Q: How does a nanobody grip a stretch of beta sheet where small polar side chains lie among charged and greasy ones? That is the problem posed by GrlR, a type III secretion system negative regulator from an unclassified Bosea.

The target sequence is: MSVQAGTYRASFMTPLGAGTGVIVIQEGKARGGDSAMMYVGTYEEDDSSISAILTVTRHSNTPGIQSVFGVDNITAQFRGQVNGSLIELRGSSPQAPGIEMRATLTRLAD

The starting nanobody is: QVQLQESGGGLVQPGGSLRLSCAASGTDIRYSVMGWYRQAPGKERELVASIDFDGFTNYAESVEGRFTISRDNVKNTLYLQMNSLKPEDTAMYYCRDIWTDSWGQGTQVTVSS

Modelled complex:
């Protein structure tokens, strides 16, 4: 029912592209990143529902790597469901209007 | 429009094997997260296995080591190989495209003597 604390594999996609990353969630806090972006934020859960707010900021200028939201340094809102070992999320950002992210978290470790 | 058609269910004795198939159209399953779910009578629907767009797999603890999720990107078809079947595996099995939230109609698996 409630989301387990731990290290999660994140998979995500928008019309602009796809990517994967790692995020640690524990006690209402989320921290993670991928090859170009850092994620920092919070989440709340209610029964099987989850909501989150993440700040996504660029940490590396690797050539050819772009945010799947199309802009750097954004605040993204996520809503979704916890379904066993999977967390299913949809996300959006006011800095990238009209772009919806699909994301899935799979628990990898404590 | 995403359409998913399951097949391969049936009646099997304990210890037996079945291979479920899910033919997809209206989506390219290579670029999504696909899953198999099951629902036994009187129980909630539960995730059995999933496979990510890069091939990463995840399994429910109750089936790990016995079931294998896979896909054929040429045929755009998702599979579930179910080995060492137990009566507790009896359920309606559903294919799902998780990112589009699209479901098949299900195929029944019954494990009984």
């Amino acid at each position: 029912m409630s989301v387990q604390a731990g290290t999660y594999r994140a998979s995500f996609m928008t019309p602009l592209g796809a990517g994967t990353g790692v995020i640690v969630i524990q006690e209402g806090k989320a921290r993670g990143g991928d090859s170009a972006m850092m994620y920092v934020g919070t989440y709340e859960e209610d029964d099987s529902s989850i909501s989150a707010i993440l700040t996504v900021t660029r940490h590396s200028n690797t050539p050819g790597i772009q945010s799947v939201f199309g802009v750097d340094n954004i605040t993204a809102q996520f809503r979704g469901q916890v379904n066993g070992s999977l967390i299913e999320l949809r996300g959006s950002s006011p800095q990238a209007p009209g772009i919806e992210m699909r994301a899935t978290l799979t628990r990898l470790a404590d | 429009q995403v359409q998913l058609q399951e097949s391969g269910g049936g009646l099997v004795q304990p210890g037996g094997s079945l291979r479920l198939s899910c033919a997809a159209s209206g989506t390219d399953i290579r670029y999504s997260v696909m899953g198999w779910y099951r629902q036994a009578p009187g129980k909630e629907r539960e995730l059995v296995a999933s496979i990510d767009f890069d091939g990463f797999t995840n399994y429910a603890e109750s089936v790990e080591g016995r079931f294998t999720i896979s896909r054929d990107n040429v045929k755009n078809t998702l599979y579930l190989q179910m080995n060492s079947l137990k009566p507790e595996d009896t359920a309606m099995y559903y294919c799902r495209d998780i990112w589009t939230d699209s479901w098949g109609q299900g195929t029944q698996v019954t494990v009984s003597s």

A: Such a surface calls for balancing charge pairing, hydrogen bonding and close packing. All structures and outcomes here are computed, not measured. Numbering runs sequentially along each chain, with no antibody scheme. Mutations are always in the binder, and each design is built on and compared with the best so far, the incumbent.

Q: What comes of arginine 96 to asparagine with tryptophan 99 to tyrosine, both in CDR3?

A: The design is a poorer predicted binder. Arg96 forms a salt bridge with target Glu88, which the short, neutral asparagine cannot replace. Tyr99 still lies against target Phe12, Met13 and Arg102, but lacks tryptophan's hydrogen bond to Thr104. Either loss could matter.

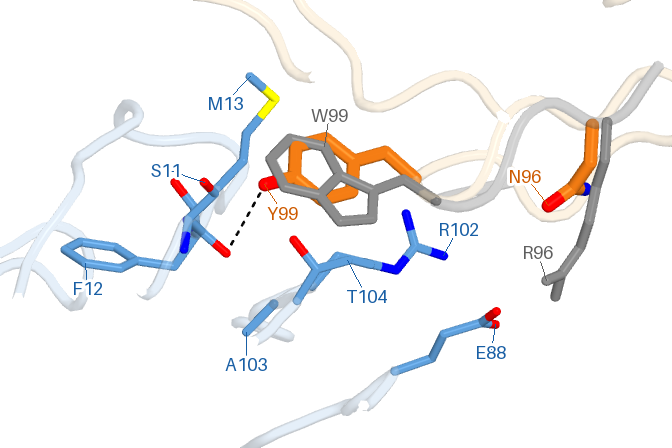
Arginine 96 to asparagine and tryptophan 99 to tyrosine near Met13, Glu88 and Arg102, with old side chains gray, new ones orange and target residues blue. In every panel, a dashed line is a polar contact in that particular model; only those that persist from model to model count as bonds in the text.

Q: And aspartate 54 to tyrosine, in CDR2?

A: This too is a poorer predicted binder. A salt bridge to target Arg9 gives way to ring contact with Thr20, which suggests that the charge pair is worth more.

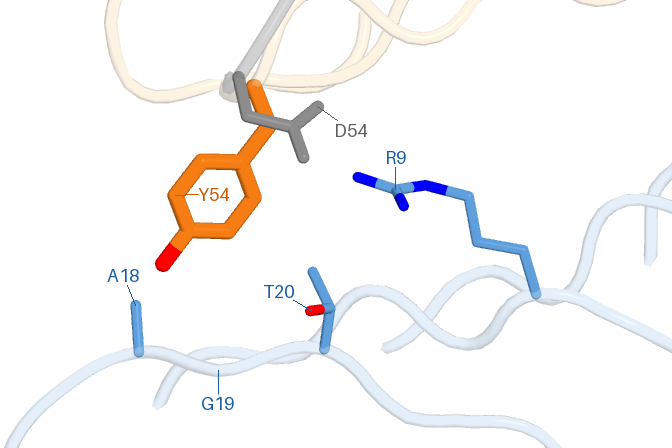
Aspartate 54 to tyrosine beside target Arg9 and Thr20.

Q: What about serine 50 to glutamate, also in CDR2?

A: It makes a poorer predicted binder. Ser50 only grazes target Leu86. Glu50 hydrogen bonds to target Thr106, while binder Phe56 loses contact with that threonine. The new bond may not repay the cost of taking a carboxylate out of water.

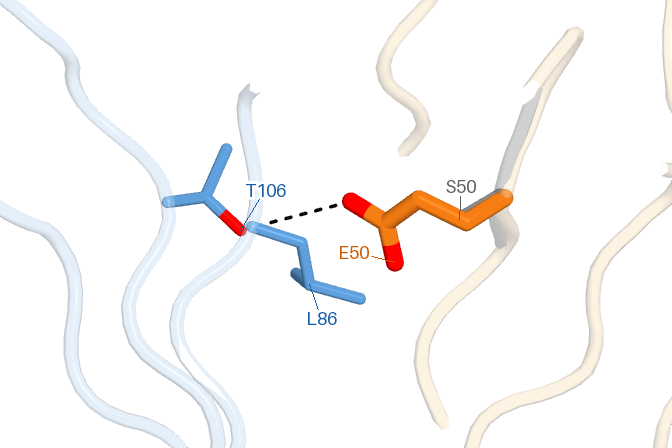
Serine 50 to glutamate beside target Leu86 and Thr106.

Q: Suppose we combine phenylalanine 53 to leucine, arginine 96 to lysine and threonine 100 to isoleucine?

A: Predicted binding is about level, and the start remains the incumbent. In CDR2, Leu53 gives up the ring's contacts with target Ser11, Ala18 and Thr20. Lys96 preserves the bridge to target Glu88, and residue 100 still just brushes target Arg102. A new salt bridge from binder Asp101 to target Arg90 may offset the lost packing.

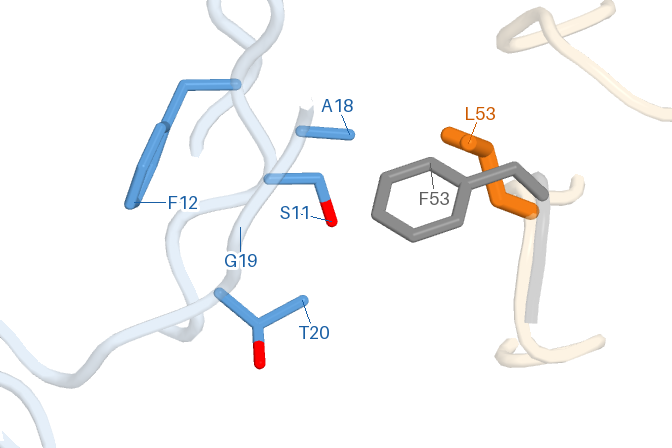
Phenylalanine 53 to leucine over target Ser11, Ala18 and Thr20.

Q: And phenylalanine 53 to asparagine alone?

A: That is a poorer predicted binder. Asn53 hydrogen bonds to target Ser11, but binder Asp52 loses its own bond to that serine. One polar contact merely replaces another, and the ring's packing is gone.

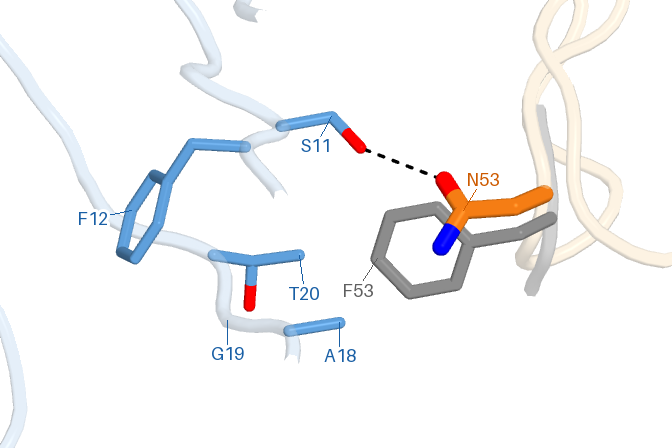
Phenylalanine 53 to asparagine near target Ser11, Ala18 and Thr20.

Q: What does valine 33 to phenylalanine do in CDR1?

A: It gives a better predicted binder, which becomes the incumbent. Valine scarcely reaches target Thr104, whereas the ring rests on both Ser11 and Thr104, plausibly filling space above these small residues. Binder Phe53 trades target Ser11 for Gly19, and binder Phe56 lets go of target Thr106 and Leu108.

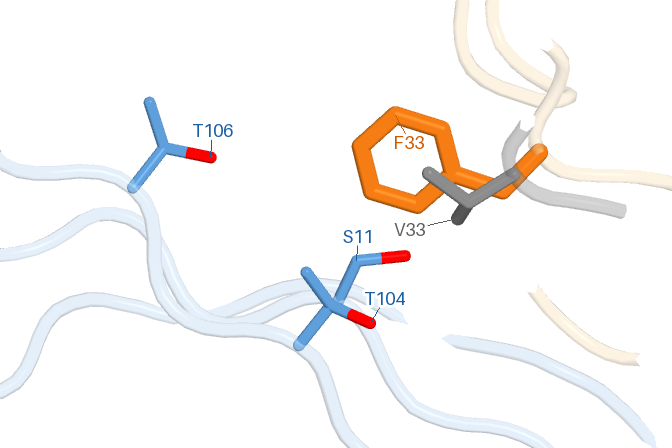
Valine 33 to phenylalanine over target Ser11 and Thr104.

Q: With Phe33 in place, what about phenylalanine 53 to glycine?

A: The result is a far poorer predicted binder. Glycine removes the ring covering target Ala18, Gly19 and Thr20, and may loosen the loop. The nanobody can no longer be placed reliably, so its new contacts are unknown.

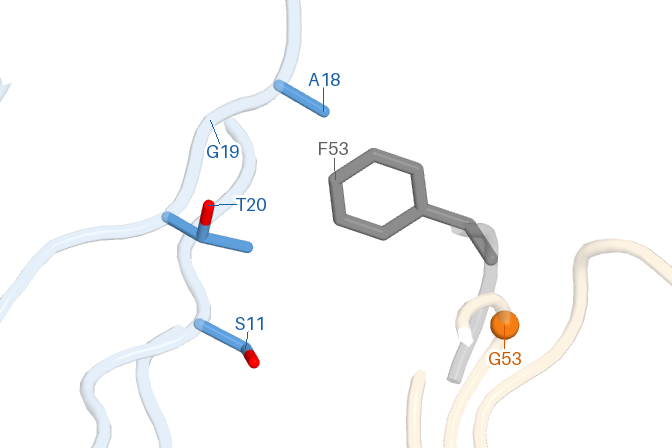
Phenylalanine 53 to glycine near target Ala18, Gly19 and Thr20.

Q: How about phenylalanine 33 to methionine with aspartate 54 to phenylalanine?

A: This is a much poorer predicted binder, with no dependable docking geometry. It removes both the ring on target Ser11 and Thr104 and a charge paired with Arg9, so the blame cannot be divided.

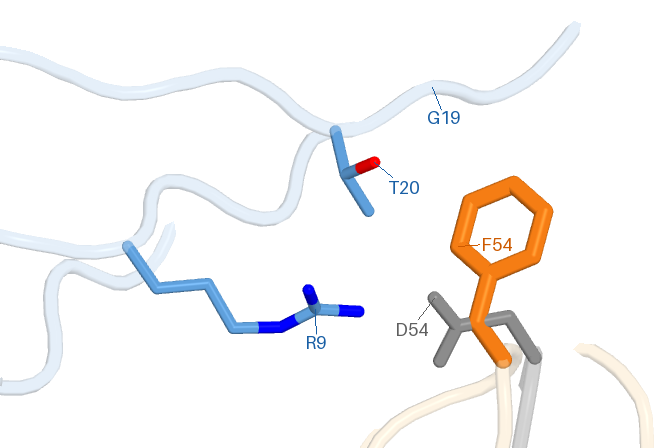
Aspartate 54 to phenylalanine near target Arg9 and Thr20.

Q: And phenylalanine 53 to leucine with tryptophan 99 to phenylalanine?

A: Together they make a far poorer predicted binder. In the incumbent, Phe53 covers target Ala18 through Thr20, and Trp99 lies on target Ser11, Met13 and Arg102. Shrinking both may sacrifice too much packing, but the modelled complex is too uncertain to tell.

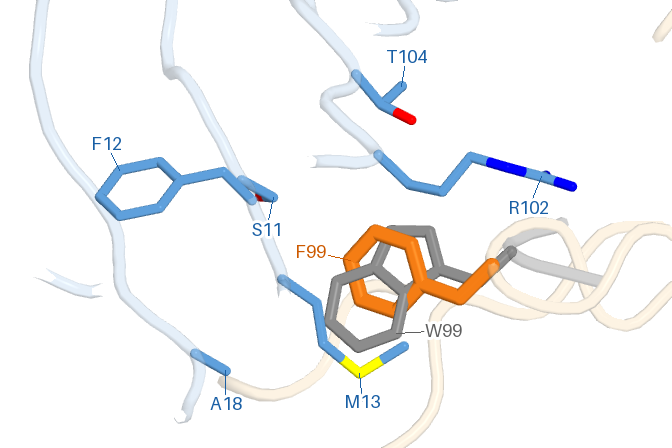
Tryptophan 99 to phenylalanine near target Ser11, Met13 and Arg102.

Q: What of tryptophan 99 to glutamate?

A: It is a much poorer predicted binder, and its position on the target is unresolved. Although an acid might in principle pair with target Arg102, it probably cannot replace a broad aromatic face against that arginine and Met13.

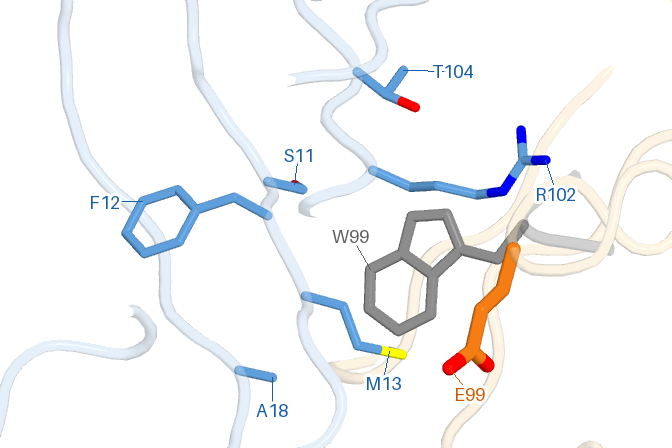
Tryptophan 99 to glutamate near target Met13 and Arg102.

Q: What happens with phenylalanine 53 to leucine plus arginine 96 to lysine?

A: A far poorer predicted binder results. Lys96 keeps the bridge to target Glu88, but Leu53 only skims target Ala18, and binder Asp52 loses its packing against target Arg9. Gains elsewhere, including a hydrogen bond from framework Tyr37 to target Glu88, do not compensate. The same pair is tolerated alongside Val33 and Ile100, so its cost appears to depend on context.

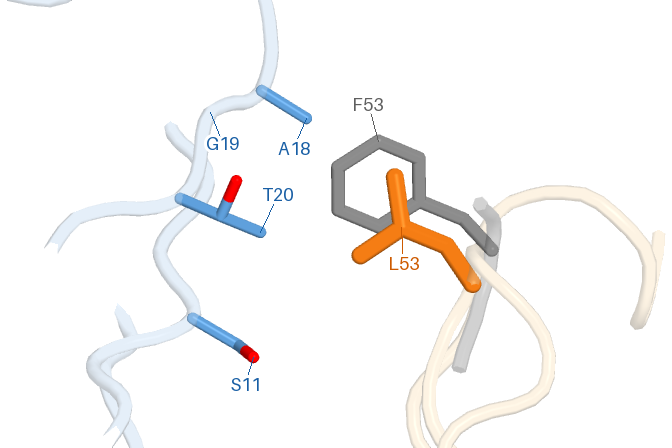
Phenylalanine 53 to leucine near target Ala18, Gly19 and Thr20.

Q: And aspartate 52 to glutamine with phenylalanine 56 to tyrosine, in CDR2?

A: That design is a much poorer predicted binder, with no trustworthy arrangement to inspect. In the incumbent, both residues lean on target Arg9, and Asp52 also pairs with its charge and hydrogen bonds to target Ser11. Losing the acid is a plausible cause, though the added hydroxyl may contribute.

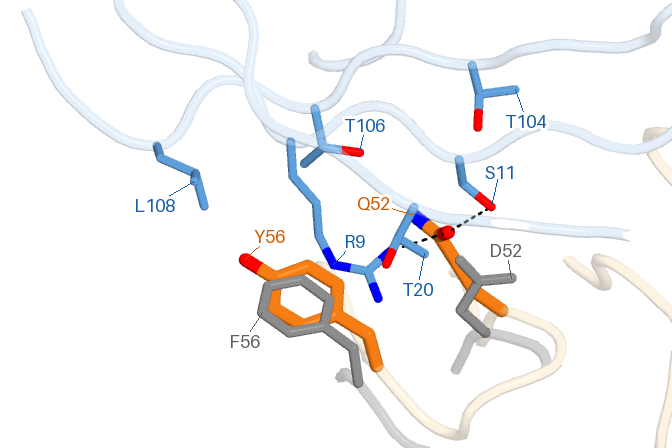
Aspartate 52 to glutamine and phenylalanine 56 to tyrosine around target Arg9, Ser11 and Leu108.

Q: In CDR3, what about isoleucine 98 to asparagine?

A: It is a poorer predicted binder. Isoleucine sits loosely by target Leu86, Glu88 and Thr104. Asparagine hydrogen bonds to the latter two and, through backbone, to Arg102, while binder Asp101 gains a bridge to target Arg90. These added contacts do not explain the decline.

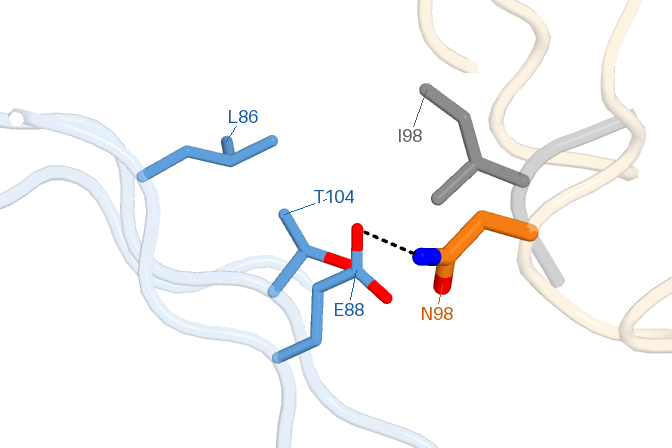
Isoleucine 98 to asparagine among target Leu86, Glu88 and Thr104.

Q: And isoleucine 98 to valine?

A: Predicted binding is essentially unchanged, so Ile98 stays. Valine settles against target Glu88, binder Phe33 reaches target Leu86, and binder Trp99 reaches target Phe12, without a net benefit.

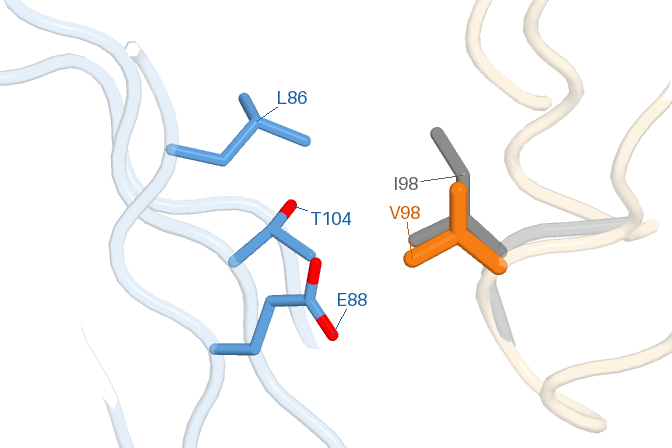
Isoleucine 98 to valine among target Leu86, Glu88 and Thr104.

Q: What follows from isoleucine 29 to phenylalanine, tryptophan 99 to phenylalanine and threonine 100 to arginine?

A: The trio yields a better predicted binder, and all three mutations carry forward. Phe99 keeps tryptophan's contacts and adds target Phe12 and Ala103. Arg100 lies along target Met13, where threonine only brushes Arg102. Binder Tyr31 now meets target Ala18, and binder Ile98 closes on target Leu86 and Glu88. Residue 29, in CDR1, makes no lasting contact in either form. No single mutation can take the credit.

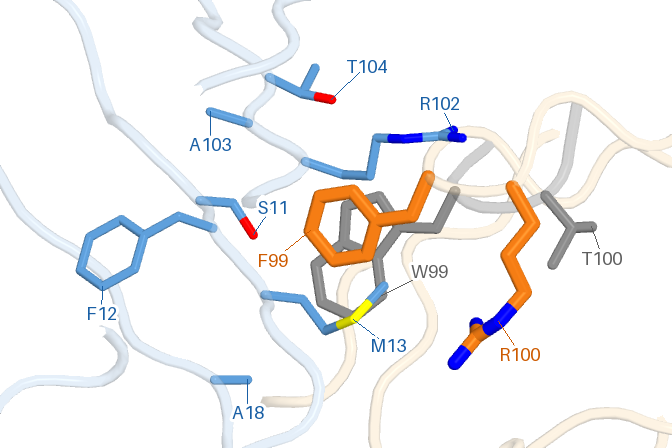
Tryptophan 99 to phenylalanine and threonine 100 to arginine near target Phe12, Met13, Arg102 and Ala103.

Q: How about tyrosine 31 to serine, phenylalanine 33 to tryptophan and aspartate 52 to asparagine?

A: This is a far poorer predicted binder, whose placement is uncertain. It shortens the side chain on target Ala18, enlarges the ring over Ser11 and Thr104, and neutralizes a partner of Arg9. Any of these could be responsible.

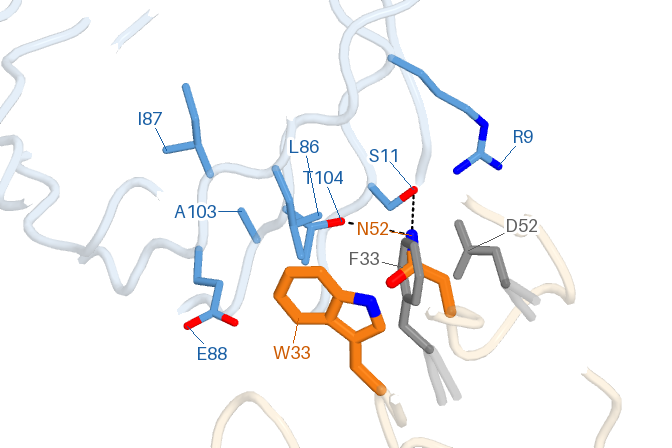
Phenylalanine 33 to tryptophan and aspartate 52 to asparagine near target Arg9, Ser11 and Thr104.

Q: And phenylalanine 33 to leucine, aspartate 52 to asparagine and phenylalanine 56 to tyrosine?

A: Again the design is a much poorer predicted binder. Leu33 holds target Thr104 but not Ser11, Asn52 bonds to target Ser11 but loses Arg9, and Tyr56 keeps target Arg9 but not Leu108. A hydrogen bond gained between binder Asn58 and target Ser85 apparently cannot cover these losses.

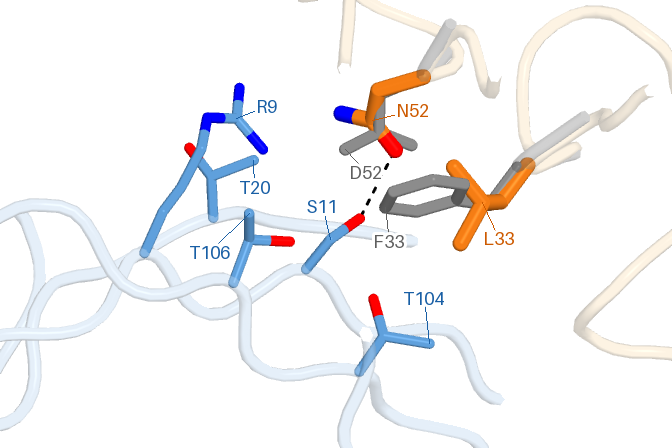
Phenylalanine 33 to leucine and aspartate 52 to asparagine near target Arg9, Ser11 and Thr104.

Q: What about tyrosine 31 to isoleucine with arginine 100 to methionine?

A: The pair produces a better predicted binder and a new incumbent. In CDR1, Ile31 retains target Ala18 and adds Met13, a natural match for a nonpolar side chain. Met100 touches target Met13 more lightly than arginine does, and grazes Arg102. Binder Asp52 and Phe53 gain packing against target Ser11, and binder Asn58 bonds to target Ser85, while Asp52 and Ile98 lose packing against target Arg9 and Leu86, respectively. Either mutation may drive the gain.

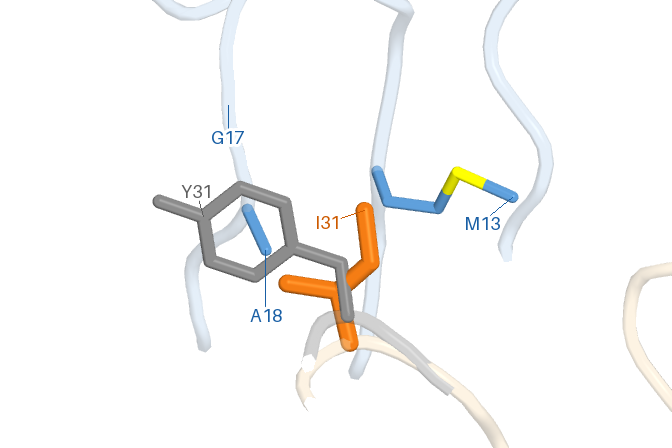
Tyrosine 31 to isoleucine beside target Met13 and Ala18.

Q: And methionine 100 to threonine?

A: It is a poorer predicted binder, so Met100 stays. Threonine keeps the faint contact with target Arg102 and loses the one with Met13, a difference too slight to explain the result with confidence.

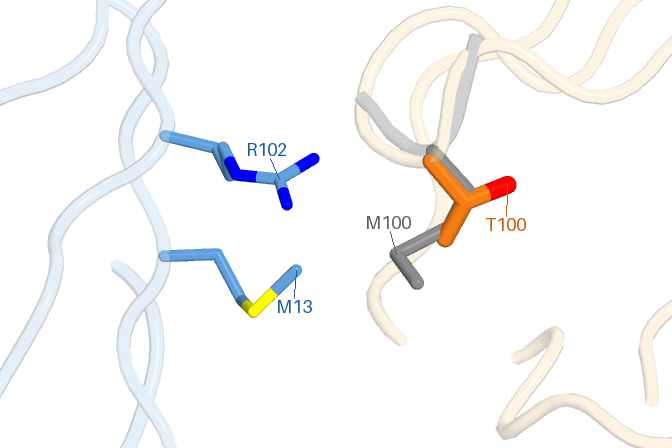
Methionine 100 to threonine near target Met13 and Arg102.

Q: Which design comes out best overall?

A: It is the one carrying Phe29, Ile31, Phe33, Phe99 and Met100, a far better predicted binder than the start, with a confidently modelled interface.

Its sequence is: QVQLQESGGGLVQPGGSLRLSCAASGTDFRISFMGWYRQAPGKERELVASIDFDGFTNYAESVEGRFTISRDNVKNTLYLQMNSLKPEDTAMYYCRDIFMDSWGQGTQVTVSS

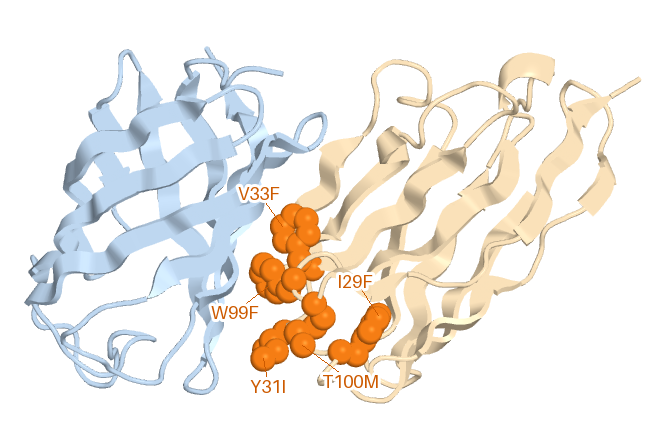
The whole complex, with the target pale blue, the binder pale orange and side chains that differ from the start as orange spheres.

Q: So what does this target want from a binder?

A: The predictions favor nonpolar cover over the sheet, together with matched charges. Binder Phe33 sits over target Ser11 and Thr104, and is the one improvement isolated by a single mutation. Phe53 covers target Ser11 and Ala18 through Thr20, and an aromatic residue at 99, phenylalanine in the best design, lies against target Met13 and Arg102. Nonpolar Ile31 and Met100 accompany them near Met13, and position 98 accepts isoleucine or valine.

For charge, the predictions favor binder Asp52 and Asp54 facing target Arg9, with binder Phe56 alongside, and a positive residue at 96 facing target Glu88. They disfavor removing those charges, though only Asp54 is changed alone. They also disfavor glycine or asparagine at 53, usually leucine there too, and glutamate at 99. Extra hydrogen bonds are no guarantee: polar replacements at 50, 53 and 98 each form new ones, and each gives a poorer predicted binder.